Swaps in a minibinder against a DUF1993 protein

The target is a DUF1993 domain-containing protein from the Telluria group, possibly a single domain of it. The site combines a helical surface with neighboring loops.

Target sequence: MALTLHAASVPVFLHYLERLDALVTLAERHEAGRAAGASLLHAALAEGMFAFAQQVQIAAGFAVRACCPLLDIEPPQLAGGDGSWHQLHARIGAVRAFLAAIDAERMNASARRELSTVAGRASPSFNGADFVLRYVLPNFFFHLAMAYAILRKEGLPVGKQDFDGYHAYPAGFSFL

Starting binder, 79 residues: MRERLRELLRKAIEEYVEGIGISEEYLEFIAEEAQYLPNEEEVHKFFDFVLKNVPEREKPFVEELREAFVEIFREEARR

Predicted starting complex, target first:
């Protein structure tokens, strides 16, 4: 059985958006459980890099940017513009609902479609499969990884299990 | 609305970012997120969040963008 574009993309986005929502939940609970401190929403790896909330916004946005041009449809309205905990959950939920509704055969039919996008000053062109596999998925995971890394830098007890949902460690285990 | 906002940001890139320290990546972020904003109240909330995350030297430029966005939303609301 040959791998299809939908099978290589939509389930991957759905799985990792669920993991991202779980990371947002962990961060939210960690912040609520402490007496004081700057909000994790604004935490960043370095000055000039996107904050945690923005990394989440961008990651979820790439999942939409994958599918809408391929399917020639208008993007759904997304919450989360103010970067609040509630709106980050709402954005992830809306993107997951949008992805779950995609007709797999329509998306598979787009694999040979010619697309162009903007990447800074560049305007690279792709066929649909290359657009998803070489541009969108790497950028999706880049920002997902940045969100995870910010939480690690801020001292949250998150590990690979929290990132991917596949790793397992003994109870009470910590690399910290 | 999305096209007007993108044109505003393109012009801002040409007039401000050449030789000034705000990143093109950050401007692209603002342009992308702006398309989801439903009204002026949400514009202010969005820019309040952005202002907390940019270096001090860039805040006056971000405030200029806010004012331009607010004006676009006010014009659209009067239609």
């Amino acid at each position: 059985m040959a791998l299809t574009l939908h099978a290589a993309s939509v389930p991957v986005f759905l799985h990792y958006l669920e993991r991202l929502d779980a990371l947002v939940t962990l961060a939210e609970r960690h912040e609520a459980g402490r007496a004081a401190g700057a909000s994790l929403l604004h935490a960043a790896l370095a000055e000039g890099m996107f904050a945690f909330a923005q990394q989440v916004q961008i990651a979820a946005g790439f999942a939409v940017r994958a599918c809408c041009p391929l399917l020639d449809i208008e993007p759904p309205q997304l919450a989360g513009g103010d970067g609040s905990w509630h709106q980050l959950h709402a954005r992830i939920g809306a993107v997951r609902a949008f992805l779950a509704a995609i007709d797999a055969e329509r998306m598979n039919a787009s694999a040979r479609r010619e697309l162009s996008t903007v990447a800074g000053r560049a305007s690279p062109s792709f066929n649909g499969a290359d657009f998803v596999l070489r541009y969108v998925l790497p950028n999706f995971f880049f920002h997902l990884a940045m969100a995870y890394a910010i939480l690690r830098k801020e001292g949250l007890p998150v590990g690979k299990q929290d990132f991917d949902g596949y790793h397992a460690y003994p109870a009470g285990f910590s690399f910290l | 609305m999305r096209e007007r906002l993108r044109e505003l940001l393109r012009k801002a890139i040409e007039e401000y970012v050449e030789g000034i320290g705000i990143s093109e990546e950050y401007l692209e972020f603002i342009a992308e997120e702006a398309q989801y904003l439903p009204n002026e109240e949400e514009v202010h909330k969005f820019f309040d969040f952005v202002l907390k995350n940019v270096p001090e030297r860039e805040k006056p430029f971000v405030e200029e963008l806010r004012e331009a966005f607010v004006e676009i939303f006010r014009e659209e609301a009067r239609r």

At the start, the binder's second helix lies against target Phe50, Gln54 and Ile58, and its third against target His42 and the loop around Asp82. All structures and binding outcomes here are computed predictions, with nothing measured experimentally. Each variant builds on the current lead, the best design so far.

Relative to the starting design, G19K+E25D makes a better predicted binder and becomes the current lead. Binder Asp25 rests on target Phe50 as the longer glutamate did, and position 19 stays out of contact. Elsewhere, binder Glu32 gains a salt bridge to target Arg65, and binder Tyr36 meets target Pro75. The benefit may be indirect, and neither swap can claim it alone.

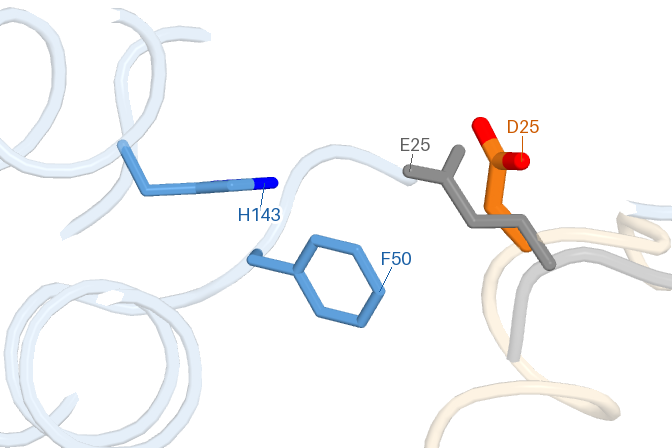
E25D near target Phe50 and His143, with the old side chain gray, the new one orange and target residues blue. In every panel, a dashed line is a polar contact in that particular model; the text counts only contacts that most of the models share.

Variant R2P+F49Y+R57M has sharply decreased predicted affinity. No reliable bound arrangement emerges. In the current lead, binder Phe49 nestles among target residues including Leu41, His42 and Ala53, and binder Arg57 pairs with target Glu47. An added hydroxyl, a lost charge or a helix-disrupting proline could each contribute.

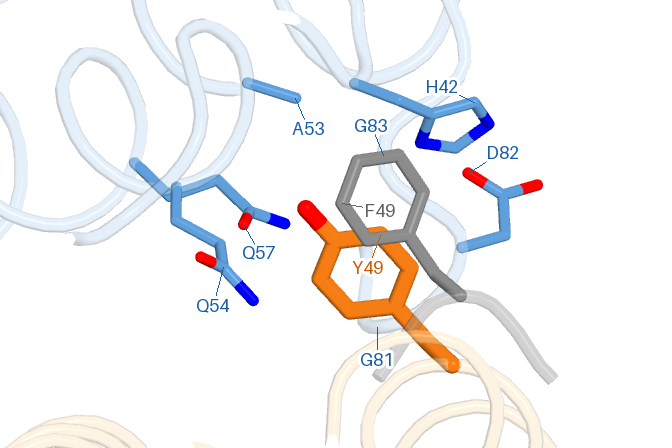
F49Y among target His42, Ala53, Gln54 and Asp82.

If F29Y+N53V is applied, binding is predicted to fall steeply. The binder cannot be placed with confidence. Its Phe29 had lain against target Phe50, Gln54 and Ile58, while its Asn53 hydrogen-bonded to the side chain and backbone of target His42. Valine's side chain cannot make those bonds, though the tyrosine may share the blame.

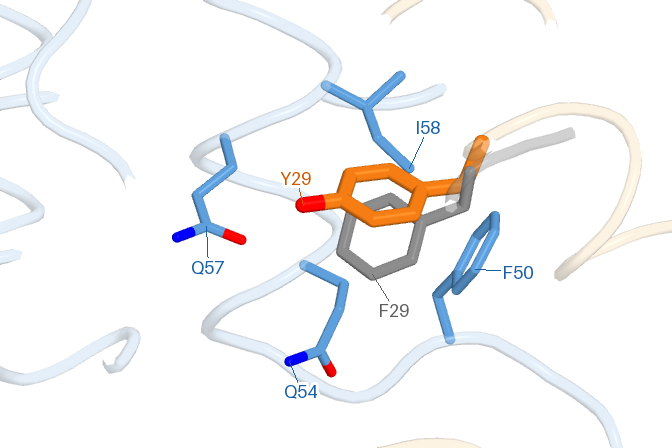
F29Y beside target Phe50, Gln54, Gln57 and Ile58.

If E3R+I13V is tested, it is expected to come out ahead, so both swaps carry forward. On the binder's first helix, Arg3 forms a salt bridge with target Glu74, where the like-charged glutamate had no lasting contact. Charge matching is a plausible reason, although I13V, away from the interface, is not tested separately.

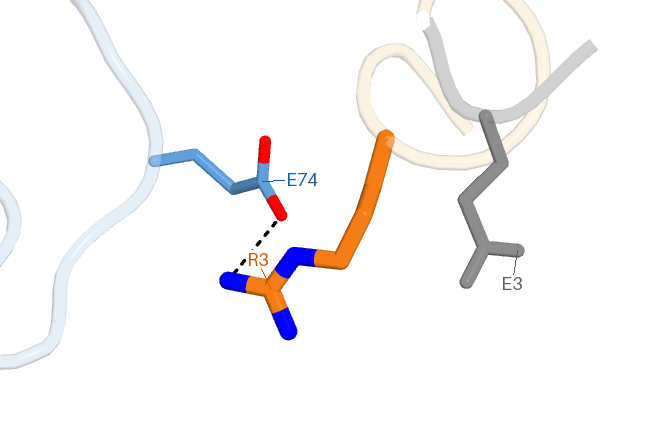
E3R near target Glu74, with the old binder laid onto the new pose.

As a variant of the current lead, R2P+R3A+F29G is a much weaker predicted binder. Its placement is uncertain. The swaps remove the arginines that reached target Glu74 through Gln77, and the ring that covered target Phe50 and Ile58. Proline and glycine may also destabilize their helices.

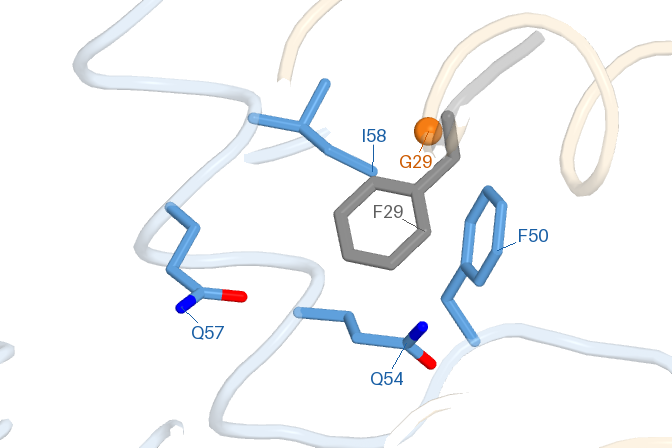
F29G beside target Phe50, Gln54, Gln57 and Ile58.

Relative to the current lead, E7R+F29Y+F49N+N53T makes a poorer predicted binder. Binder Tyr29 keeps the ring's packing and adds a hydrogen bond to target Gln57, while binder Arg7 has no partner. Binder Asn49 trades broad packing for a bond to the backbone of target Asp82, and binder Thr53 bonds to target Gln54 instead of His42. These third-helix losses may outweigh the new bonds.

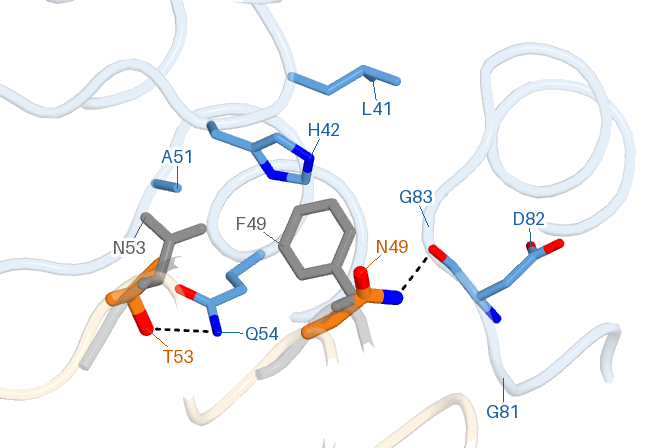
F49N+N53T near target His42, Gln54 and Asp82.

Variant Q35K+L37I+E42D has increased predicted affinity and becomes the current lead. Binder Lys35 only grazes target Pro75 and Gln77, while binder positions 37 and 42 withdraw from target Gly80. Elsewhere, binder Arg6 gains a salt bridge to target Glu74 and a hydrogen bond to the backbone of target Pro75. The binder may sit better along this loop.

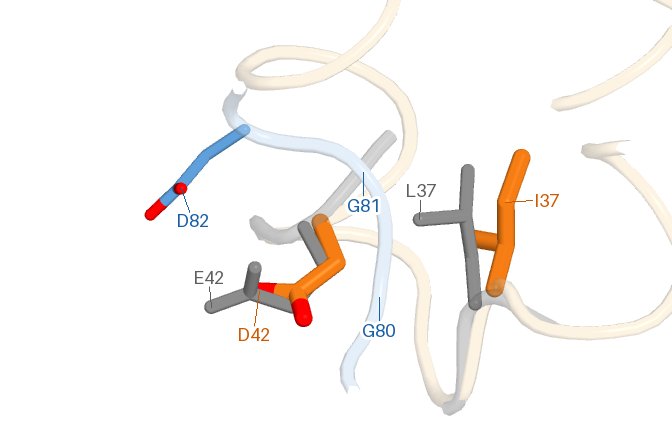
L37I+E42D near target Gly80, Gly81 and Asp82.

If P38G+K52V is applied, modelled binding goes down. Binder Val52 touches target His42 as the lysine did, but binder Gly38 loses proline's light contact with target Gln77 and Gly80. Hydrogen bonds from binder Arg6 and Tyr36 to that target loop also disappear, perhaps because glycine loosens the turn after the binder's second helix.

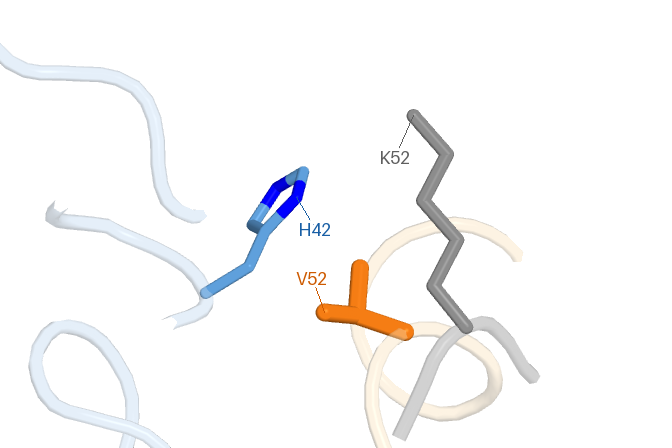
K52V beside target His42.

If Y26L+F29N+E33Q+F49Y is tested, it is expected to finish far behind the current lead. No dependable complex is predicted. The binder gives up both rings facing target Phe50 and the charge that paired with target Arg91, and again carries Tyr49. Their effects cannot be separated.

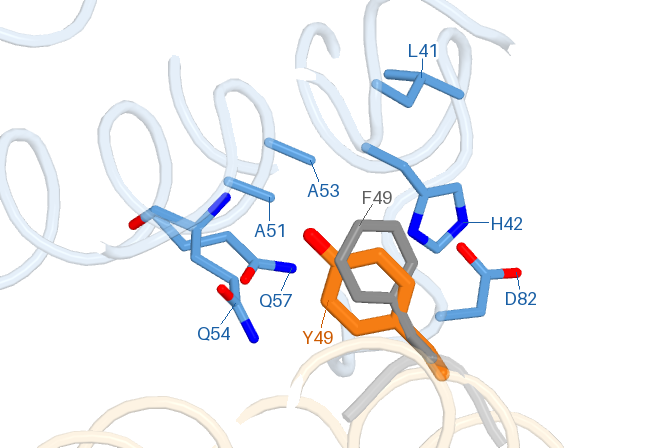
F49Y near target Leu41, His42 and Gln54, with the variant laid onto the earlier design's pose.

As a variant of the current lead, R2S+R6L+V17W+V50Y is a weaker predicted binder. Binder Ser2 and Leu6 lose the arginines' polar links to target Glu74, Pro75 and Gln77. Binder Trp17 gains packing against target Gly120 and Arg121, apparently too little to compensate, and binder Tyr50 only brushes target Gln54, as valine did.

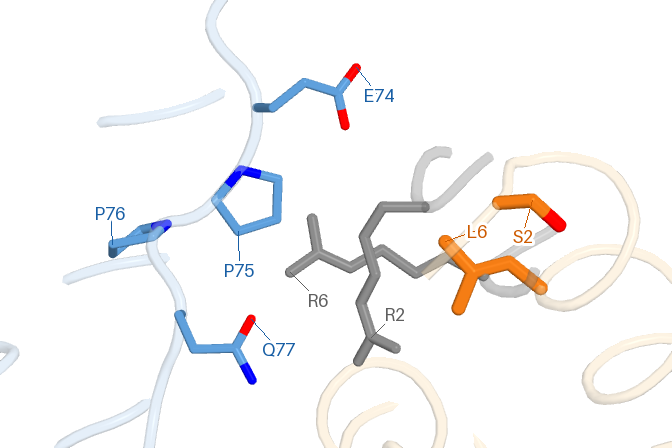
R2S+R6L along target Glu74, Pro75, Pro76 and Gln77.

Relative to the current lead, Y26W+F47M+R57E makes a roughly equivalent predicted binder and is not kept. Binder Trp26 preserves packing against target Phe50 and Gln54, and its indole donates a hydrogen bond to the backbone of target Gly48. The other swapped positions are out of contact. Binder Phe49 shifts away from target Leu41 and Ala51, so gains and losses may cancel.

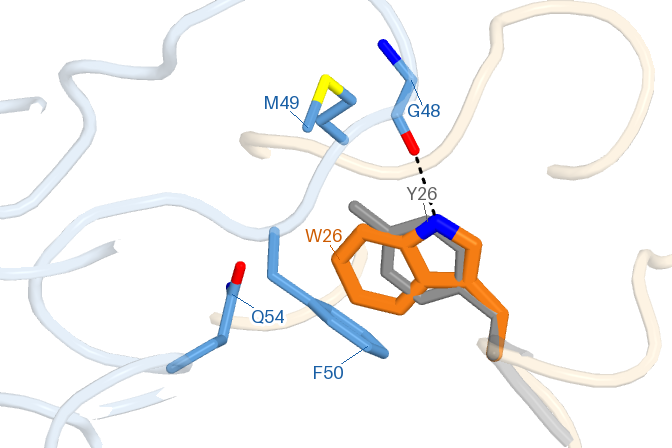
Y26W beside target Gly48, Met49, Phe50 and Gln54.

Variant Y16Q+N53V has greatly decreased predicted affinity. Binder position 16 has no lasting target contact either way. Binder Val53 fits against target His42, Ala51 and Gln54 but forfeits the hydrogen bonds to the histidine, suggesting that nonpolar packing is a poor substitute here. Bonds to target Pro75 and Gln77 are lost too.

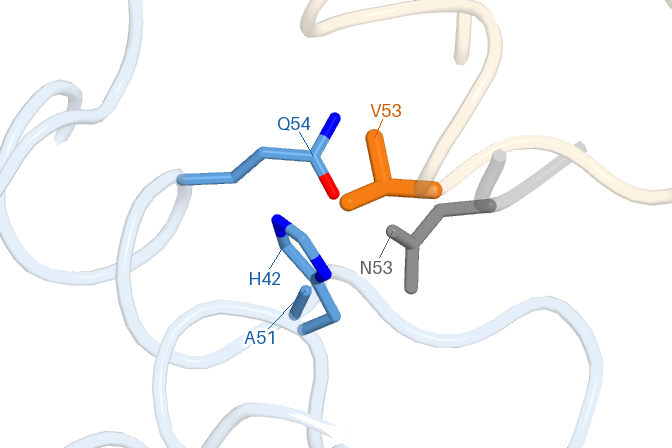
N53V among target His42, Ala51 and Gln54.

If I20G+Y26W+N53V is applied, computed binding drops sharply. Binder Trp26 keeps the aromatic packing, and Gly20 sits in a binder loop clear of the target. The bonds to target His42 vanish again, as do those from binder Arg6 to target Glu74 and Pro75. Every variant containing N53V fares far worse, making it the main suspect.

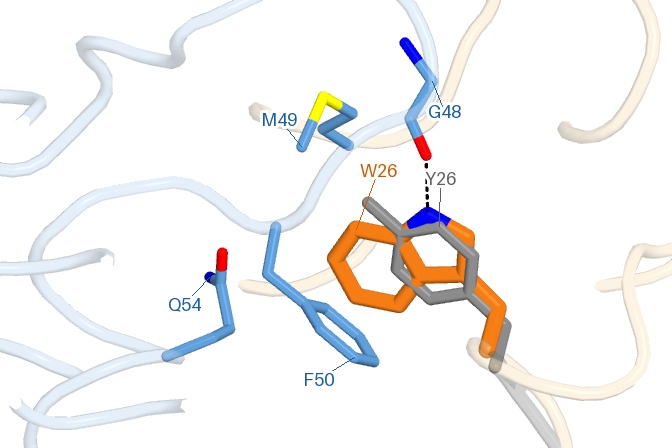
Y26W near target Gly48, Met49, Phe50 and Gln54.

If Y36N+F49S is tested, it is expected to trail the current lead by a wide margin. Binder Asn36 still reaches target Gln77 and Leu78 but lacks the ring that covered target Pro75. Binder Ser49 exchanges broad packing for contact with target Asp82, including a backbone hydrogen bond, and binder Asn53 loses a bond to target His42. Either missing ring could matter.

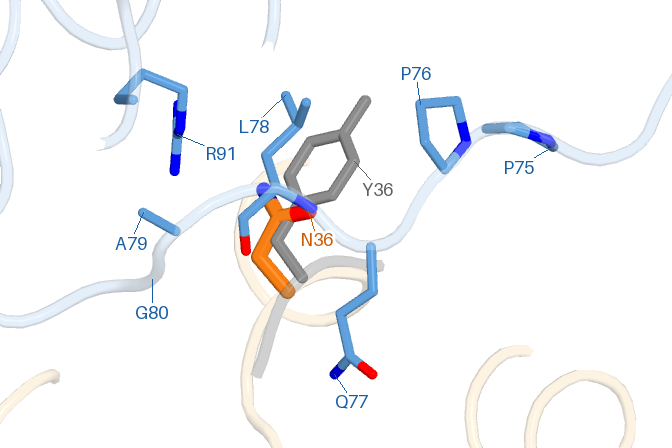
Y36N near target Pro75, Gln77, Leu78 and Arg91.

As a variant of the current lead, R10Y+E28Q+E33F is a far weaker predicted binder. It has no trustworthy docked position. Binder Arg10 had no steady partner, but binder Glu28 and Glu33 formed salt bridges with target Arg65 and Arg91, respectively. Removing those charges is the likeliest cause.

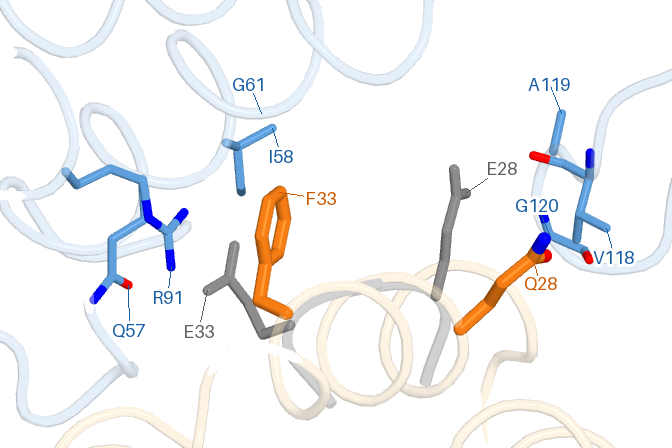
E28Q+E33F near target Gln57, Arg91 and Gly120, with the variant laid onto the earlier design's pose.

Relative to the current lead, Y16Q+Y26W+F49S+K52V makes a better predicted binder, and all four swaps carry forward. Binder Trp26 bonds to the backbone of target Gly48, binder Val52 stays against target His42, and binder Gln16 remains out of contact. Binder Ser49 only skims the surface that phenylalanine covered, but binder Asn53 gains packing and a hydrogen bond with target Gln54, possibly using the freed space. Each swap has appeared in a losing variant, so its value seems to depend on its companions.

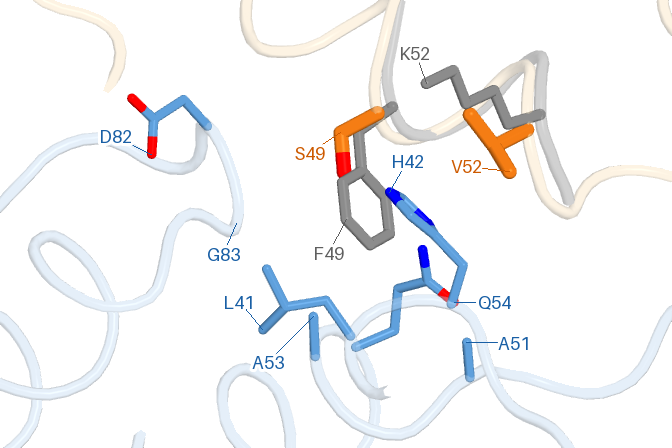
F49S+K52V near target Leu41, His42, Gln54 and Asp82.

Variant K11R+A34S has decreased predicted affinity. Neither binder position holds a target contact before or after, so local contacts do not explain the result. Binder Arg2 and Arg6 lose their links to target Glu74, Pro75 and Gln77, which may reflect a shift of the first helix.

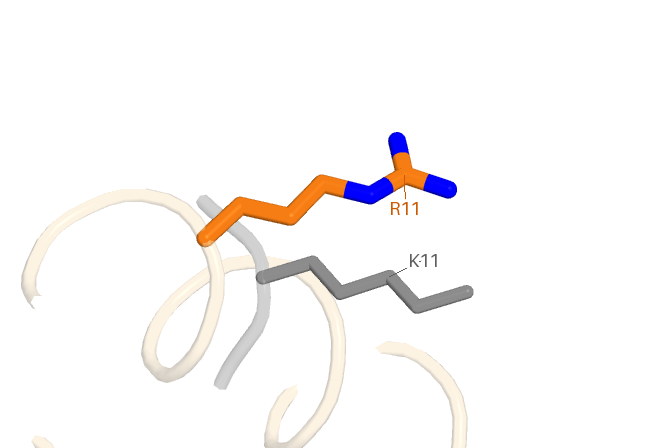
K11R, with the old binder laid onto the new pose and no target residue close enough to draw.

If R6H+K35M+Y36G is applied, predicted binding goes down steeply. Binder His6 loses arginine's hold on target Glu74 and Pro75, while binder position 35 remains peripheral. Binder Gly36 keeps its backbone bond to target Gln77 but loses the packing against target Pro75, Leu78 and Arg91, suggesting that this bond alone is insufficient. Binder Asn53 also lets go of target Gln54.

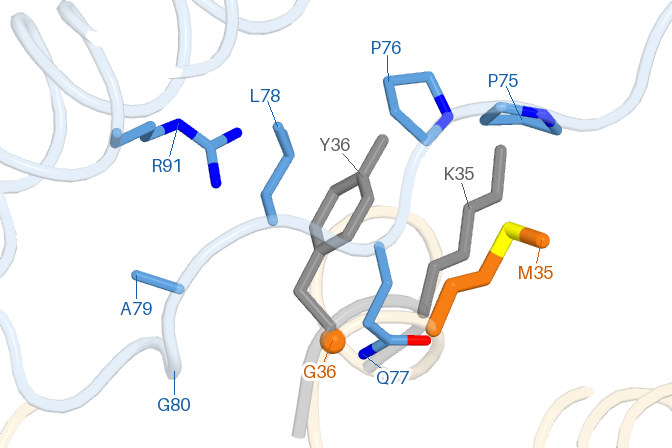
K35M+Y36G near target Pro75, Gln77, Leu78 and Arg91.

The best design is the lead established by Y16Q+Y26W+F49S+K52V, which also carries G19K+E25D, E3R+I13V and Q35K+L37I+E42D. It is predicted to bind far better than the start, with a confidently modelled interface.

Final binder: MRRRLRELLRKAVEEQVEKIGISEDWLEFIAEEAKYIPNEEDVHKFFDSVLVNVPEREKPFVEELREAFVEIFREEARR

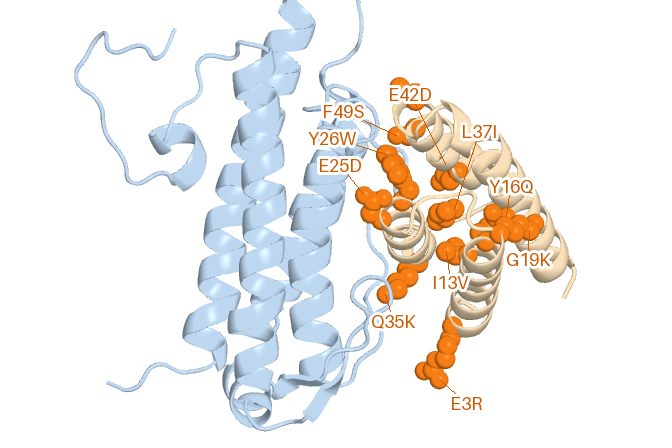
The final complex, with the target pale blue, the binder pale orange and side chains that differ from the start as orange spheres.

Because swaps always come in groups, preferences at single positions are inferences. On the binder's second helix, the predictions favor aromatic packing: Trp26 or Tyr26, together with Phe29, against target Phe50 and Gln54, and binder Tyr36 against target Pro75 and Leu78. They also favor matched charges, with binder Glu24 facing target Arg121, binder Glu28 and Glu32 facing target Arg65, and binder Glu33 facing target Arg91. Binder arginines at positions 2, 3 and 6 suit the target loop from Glu74 to Gln77.

On the third helix, the predictions favor binder Asn53, whose amide bonds to target His42 and Gln54, while binder position 49 can be phenylalanine or, in suitable company, serine. They disfavor binders carrying Val53, Tyr49 or Pro2, and combinations that strip the rings at 29 or 36, neutralize the acids at 28 and 33, or remove the arginines facing the target loop.